Mutating a nanobody against a Sporocytophaga PRC-barrel domain protein

The target is a PRC-barrel domain-containing protein from Sporocytophaga.

Target sequence: MRVLERYELAKDKLNLNDYVTIKDWDVTDANGKTIGKVEDLIVDLKTGKIRYVLGKTSSDLLVSKRQPTFILPVGLITLRKEDQTVEVKRIDLDWMSKCPLYKDGPIPPGFETELARVFGIDKEIEELYEHDSFRIPAGFCQ

Starting nanobody, numbered sequentially along the chain: DVQLQASGGGSVQAGGSLRLSCVASQNISRFKDLGWYRQVPGSQRERVALIFLGRPEYAGSVEGRFTISRDNAKNSIYLQMNNLKPEDSAVYYCRAAGLLEYWGQGTQVTVSS

All structures and binding outcomes here are computed predictions, not measurements.

Design 1. Leu99Ser changes a CDR3 residue that packs against target Ile77, Leu79, Ser133 and Phe134 and shares a backbone hydrogen bond with Leu79. All told, the Leu99Ser variant is predicted to bind much more weakly than the starting nanobody, which remains the running best. No reliable complex emerges. In this setting leucine probably anchors the loop on a hydrophobic patch that a small, polar serine cannot cover.

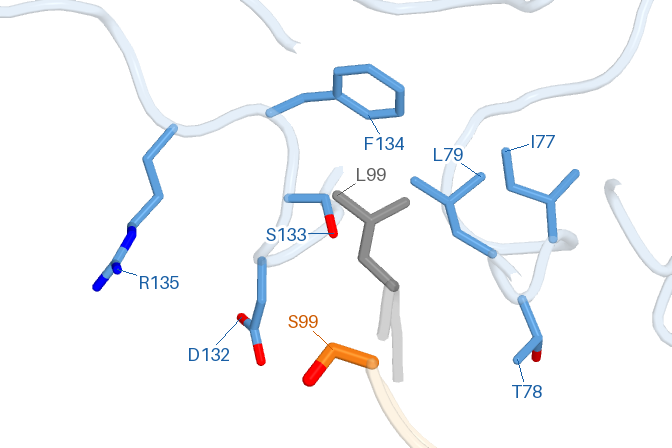
Leu99Ser near target Ile77, Leu79 and Phe134, with the old side chain gray, the new one orange and target residues blue. Here and below, any dashes link polar atoms that lie close in one sampled model; the text counts only contacts that most of the models share.

Design 2. Lys32His and Asp33Gln are neighbors in CDR1. Lys32 rests on target Gly75 and Leu76 and hydrogen-bonds to the Ile77 backbone, while Asp33 forms a salt bridge with target Lys89 but sits near the like-charged Glu87. The pair is likely an improvement in predicted binding and becomes the running best. His32 keeps the Leu76 and Ile77 contacts and adds a hydrogen bond to target Thr78. Neutral Gln33 still packs on Lys89, whose salt bridge passes to binder Glu57. The added bond and relief from charge repulsion could both help, so neither mutation gets sole credit.

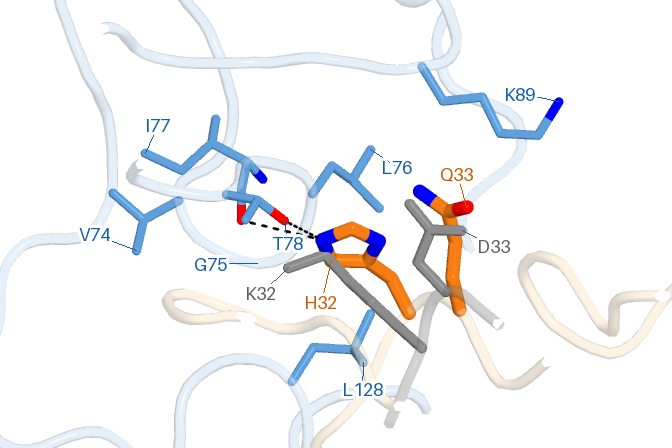
Lys32His and Asp33Gln with target Leu76, Ile77, Thr78 and Lys89.

Design 3. Leu99Ser is now made alongside His32 and Gln33, where the leucine touches target Ile77, Leu79 and Phe134. Provided Leu99Ser is present, the binder's hold is expected to loosen sharply, and design 2 stays the running best. Again the binder has no dependable placement, suggesting that this version also relies on leucine's hydrophobic packing.

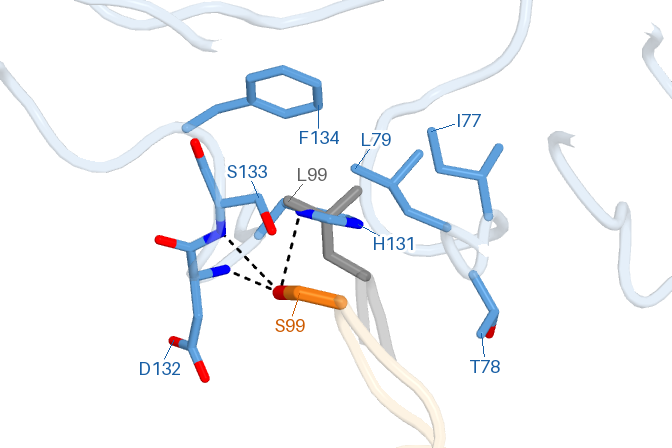
Leu99Ser beside target Ile77, Leu79 and Phe134.

Design 4. Asn27Asp and Ser29Tyr alter CDR1, where Asn27 has no lasting target contact and Ser29 only grazes target Leu128. All told, this variant binds far more weakly in the prediction and is dropped. Neither new residue gains a contact. Elsewhere, His32 loses its bond to target Thr78, and binder Glu101 approaches the like-charged target Glu87. These shifts may contribute, but the contacts do not clearly explain so large a loss.

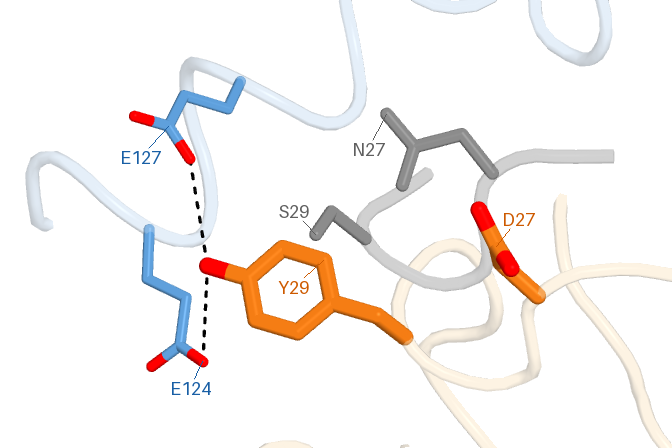
Ser29Tyr and Asn27Asp with target Glu124 and Glu127.

Design 5. Gly98Asn adds a side chain to a CDR3 residue whose backbone hydrogen-bonds to target Thr78. It is likely a major setback for predicted binding and is not kept. The backbone bond survives, but the binder shifts. Gln33 gains a bond to Thr78, while His32 loses target Leu76, Ile77 and Thr78. Glycine's compactness or backbone freedom probably lets the loop fit this close to the target strand.

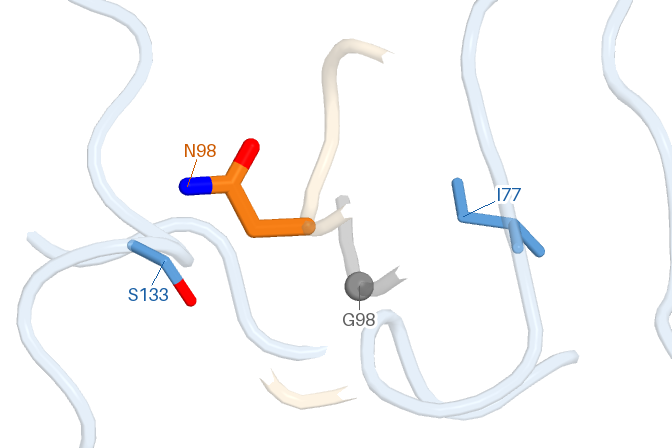
Gly98Asn with target Ile77 and Ser133.

Design 6. His32Tyr replaces the CDR1 histidine that packs on target Leu76 and hydrogen-bonds to Thr78 and the Ile77 backbone. With His32Tyr present, the modelled hold loosens greatly, so histidine stays. The complex has no credible arrangement. Tyrosine's longer, rigid side chain may not fit where a flexible lysine or compact histidine can reach the target backbone.

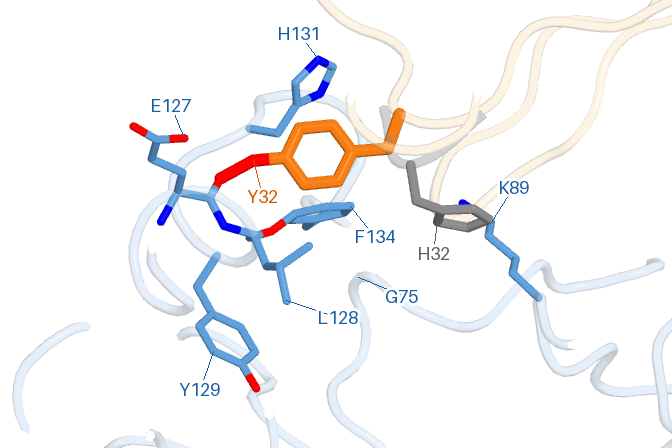
His32Tyr near target Gly75, Lys89 and Leu128.

Design 7. Ser29Gly removes the CDR1 side chain that brushes target Leu128, and Phe52Leu replaces a CDR2 ring lying against target Lys89 and Arg90. All told, the variant is predicted to bind much more weakly and is set aside. Its position on the target is uncertain. Leucine may cover those long side chains less well than a flat ring, or glycine may make CDR1 too flexible.

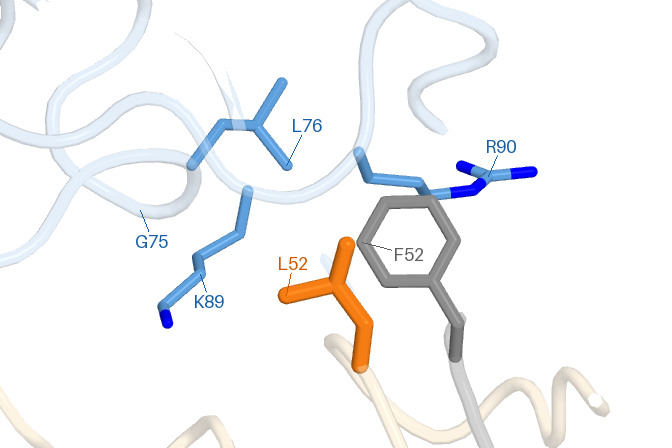
Phe52Leu with target Leu76, Lys89 and Arg90.

Design 8. Arg95Ile and Gly98Gln both fall in CDR3. Arg95 forms a salt bridge with target Glu87, despite lying near target Arg80, and the Gly98 backbone bonds to target Thr78. The pair is likely a severe setback for predicted binding and goes no further. No convincing complex forms. Isoleucine cannot make the salt bridge, and design 5 suggests that a side chain at 98 could be costly by itself.

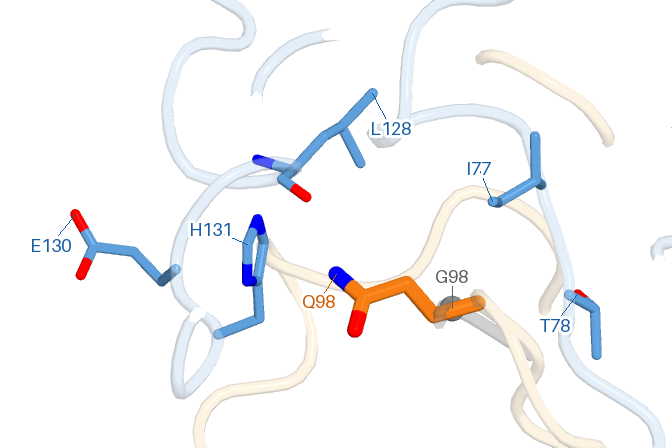
Gly98Gln laid onto the earlier design's pose, with target Ile77, Thr78 and His131.

Design 9. His32Trp returns to the histidine that contacts target Leu76, Ile77 and Thr78. Provided tryptophan is there, the hold is expected to loosen drastically, leaving design 2 as the running best. The binder finds no settled position. Together with the tyrosine result, this suggests that large aromatics crowd the site in this binding orientation.

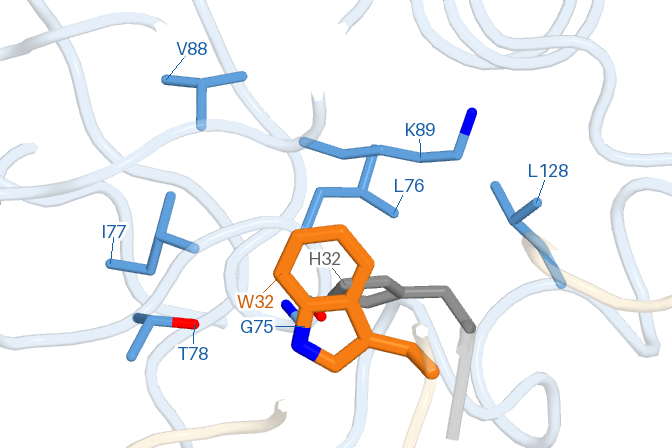
His32Trp among target Leu76, Ile77, Thr78 and Lys89.

Design 10. Phe31Gln swaps out a CDR1 ring that only skims target Leu128. All told, the Phe31Gln variant is predicted to bind more strongly and becomes the running best. Gln31 packs on Leu128, hydrogen-bonds to the target Glu130 backbone, and uses its own backbone to bond to target Lys89. The binder shifts, so His32 loses its contacts, while Arg30 gains a salt bridge to target Glu127, framework Arg47 bonds to target Asn31, and Phe52 regains target Leu76. An amide probably suits this spot because it can bond to exposed backbone, which a phenyl ring cannot.

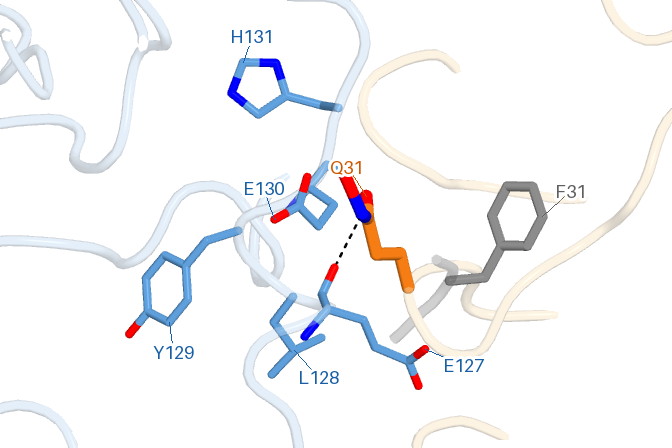
Phe31Gln beside target Glu127, Leu128 and Glu130.

Design 11. Phe52Leu and Leu100Val shrink two hydrophobic residues. Phe52 now packs on target Leu76 and Lys89, and Leu100 in CDR3 touches target Phe140. The pair is likely a large setback for modelled binding and is discarded. No trustworthy pose results. Phe52Leu is shared with design 7, which casts suspicion on it, although the shorter valine could also lose useful packing.

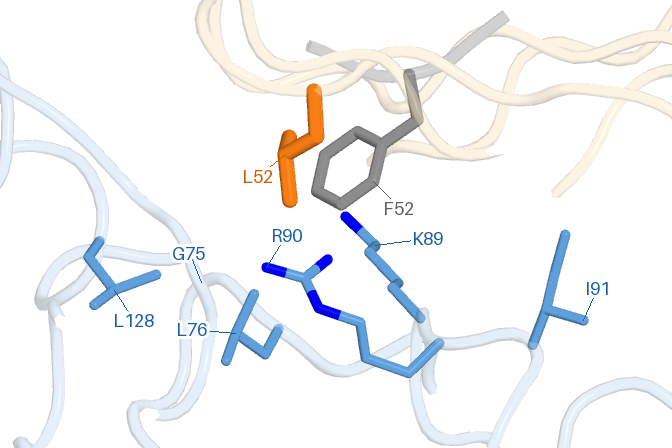
Phe52Leu against target Leu76 and Lys89.

Design 12. Phe52Met replaces the ring on target Leu76 and Lys89, and Arg95Phe replaces the salt-bridge partner of target Glu87. With both present, the predicted hold loosens greatly, and design 10 remains the running best. The docking is unresolved. Flexible methionine may be a poor substitute for a flat ring, but the missing charge at 95 could equally be responsible.

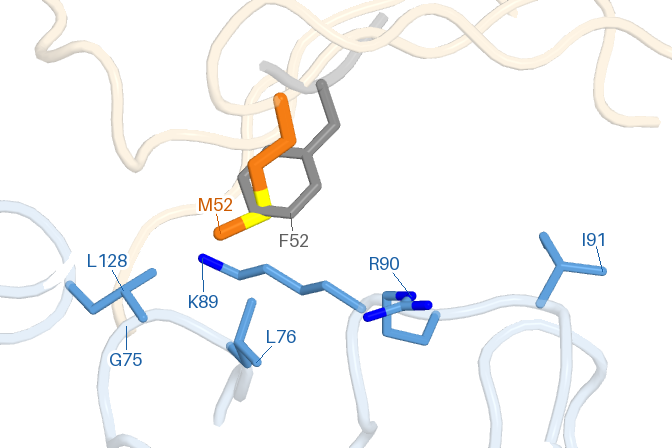
Phe52Met near target Leu76, Lys89 and Ile91.

Design 13. Phe52Ser and Glu101Ser put serines in place of the ring on target Leu76 and Lys89 and the CDR3 acid that forms a salt bridge with target Arg80. All told, this variant is expected to bind far more weakly and is not kept. It yields no reliable complex. Serine offers neither broad packing nor charge, so either substitution could account for the result.

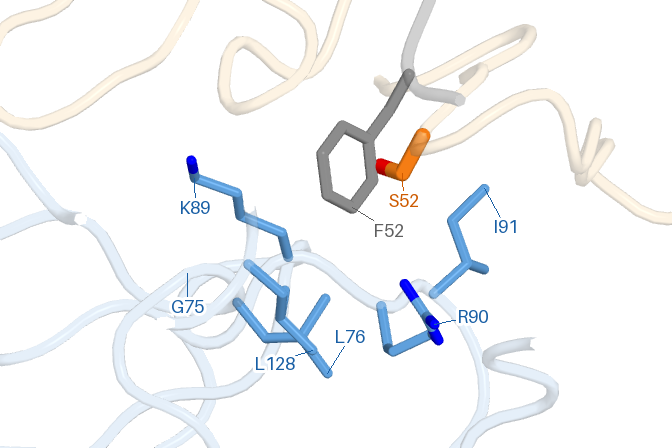
Phe52Ser with target Gly75, Leu76 and Lys89.

Design 14. Leu100Phe enlarges the CDR3 residue that touches target Phe140. It is likely a wash for predicted binding, so leucine is retained. Phe100 reaches target Leu79 and Pro137 as well as Phe140, while binder Arg47 comes near the like-charged target Arg90. There seems to be room for a ring here, but the extra contacts bring no clear benefit.

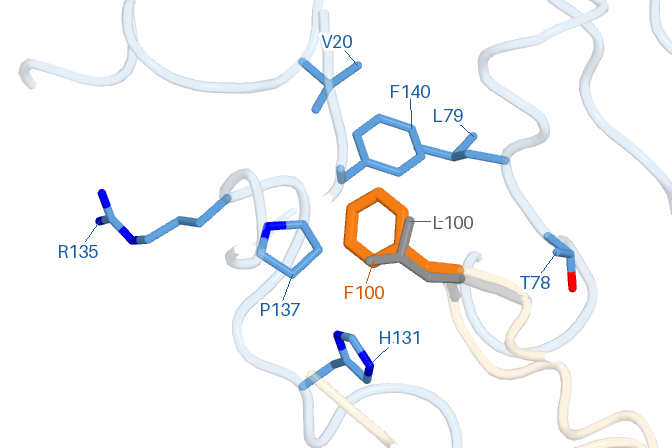
Leu100Phe among target Leu79, Pro137 and Phe140.

Design 15. Glu57Ser changes a CDR2 residue that has no persistent target contact in the running best. Provided Glu57Ser is present, the binder's hold should stay about the same in the model, and the mutation is not carried forward. Ser57 packs on target Ile91 and Gln33 bonds to the target Lys89 backbone, but binder Arg55 approaches target Arg90. Small gains and charge repulsion may cancel, or the position may simply be tolerant.

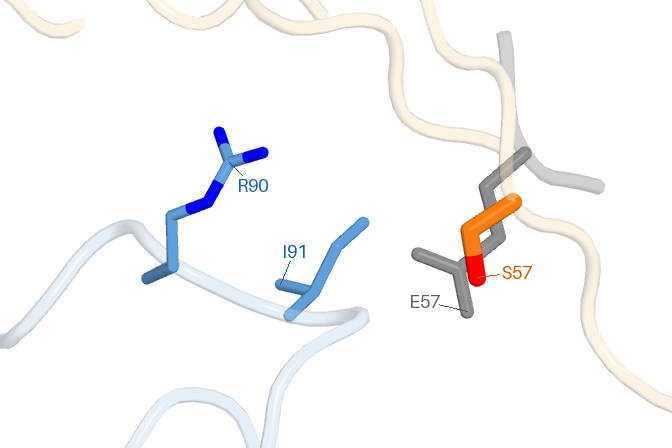
Glu57Ser next to target Arg90 and Ile91.

Design 16. Gly98Val and Glu101Tyr replace the CDR3 glycine bonded to target Thr78 and the glutamate paired with target Arg80. All told, the variant is predicted to bind much more weakly and is dropped. No well-defined complex appears. Branched valine plausibly disturbs the close fit at 98, and tyrosine gives up the salt bridge, but their effects cannot be separated.

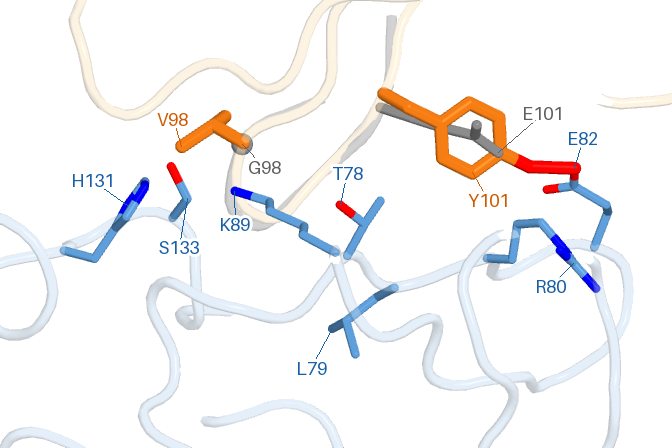
Glu101Tyr and Gly98Val with target Thr78, Leu79 and Arg80.

Design 17. Glu57Asp shortens the CDR2 acid that lacks a steady target partner, and Leu99Ser replaces the leucine on target Ile77, Leu79 and Phe134. The pair is likely an improvement in predicted binding and becomes the running best. Asp57 packs on target Ile91. Ser99 keeps the backbone bond to Leu79, packs on target His131 and Asp132, and hydrogen-bonds to both, while Leu100 lets go of target Phe140. Serine fared badly in designs 1 and 3, so context matters. The shift that came with Gln31 may put this polar target loop within reach, though Asp57 could also supply some or all of the gain.

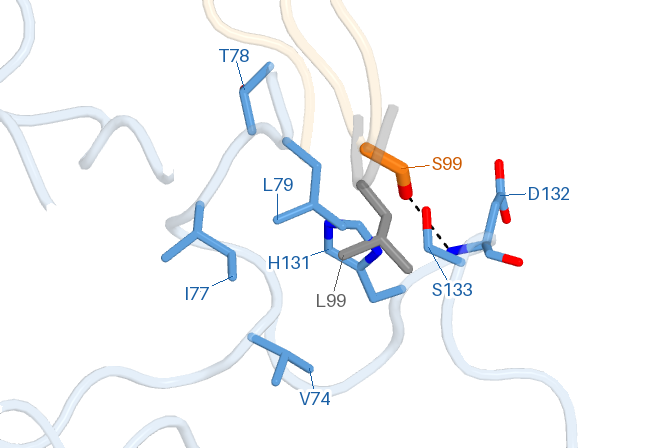
Leu99Ser with target Leu79, His131 and Asp132.

Design 18. Gln33Asp and Ser99Leu restore two starting residues. Gln33 packs on target Lys89, and Ser99 bonds to target Leu79, His131 and Asp132. With both present, the hold is expected to loosen sharply, so neither is kept. Leu99 recovers its hydrophobic packing but lacks the bonds to His131 and Asp132. Asp33 lies near target Glu87 again, this time without a salt bridge to Lys89. Uncompensated repulsion and lost hydrogen bonds may both contribute.

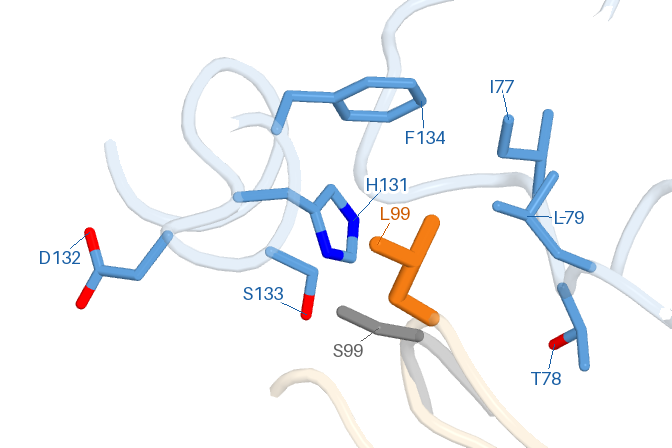
Ser99Leu near target Ile77, Leu79, His131 and Phe134.

The overall best is design 17, which carries Phe31Gln, Lys32His, Asp33Gln, Glu57Asp and Leu99Ser. It has a confidently modelled interface and is predicted to bind far better than the starting nanobody.

Final sequence: DVQLQASGGGSVQAGGSLRLSCVASQNISRQHQLGWYRQVPGSQRERVALIFLGRPDYAGSVEGRFTISRDNAKNSIYLQMNNLKPEDSAVYYCRAAGSLEYWGQGTQVTVSS

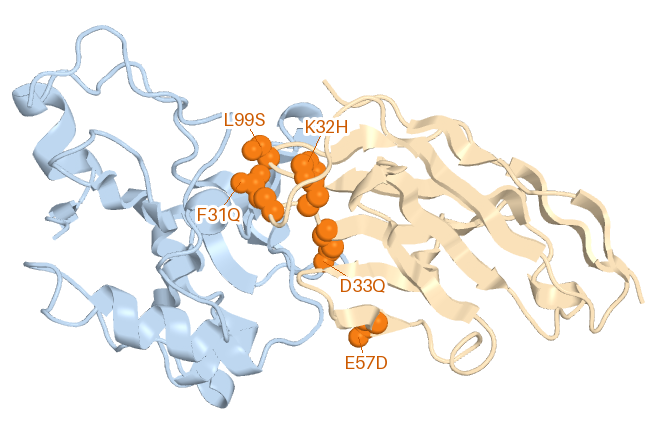
The final complex, with the target pale blue, the binder pale orange and side chains that differ from the start as orange spheres.

The predictions favor a CDR3 that lies close against the target strand at Thr78 and Leu79, with glycine at binder position 98. They also favor Arg95 and Glu101 to pair with target Glu87 and Arg80, and Phe52 to cover target Leu76 and Lys89, although those three were only ever replaced alongside other mutations. In CDR1 they prefer Gln31, which bonds to the target backbone at Glu127 and Glu130, and a neutral residue at 33. Position 99 depends on its surroundings, with leucine preferred for the hydrophobic patch in the early designs and serine reaching target His131 and Asp132 once Gln31 and Asp57 are present.

Binder positions 57 and 100 appear more forgiving, accepting serine and phenylalanine respectively. The predictions argue against adding a side chain at 98, giving up the ring at 52 or either CDR3 salt bridge, and placing an unpartnered acid beside target Glu87. They also disfavor large aromatics at 32, at least in the orientation seen before Gln31.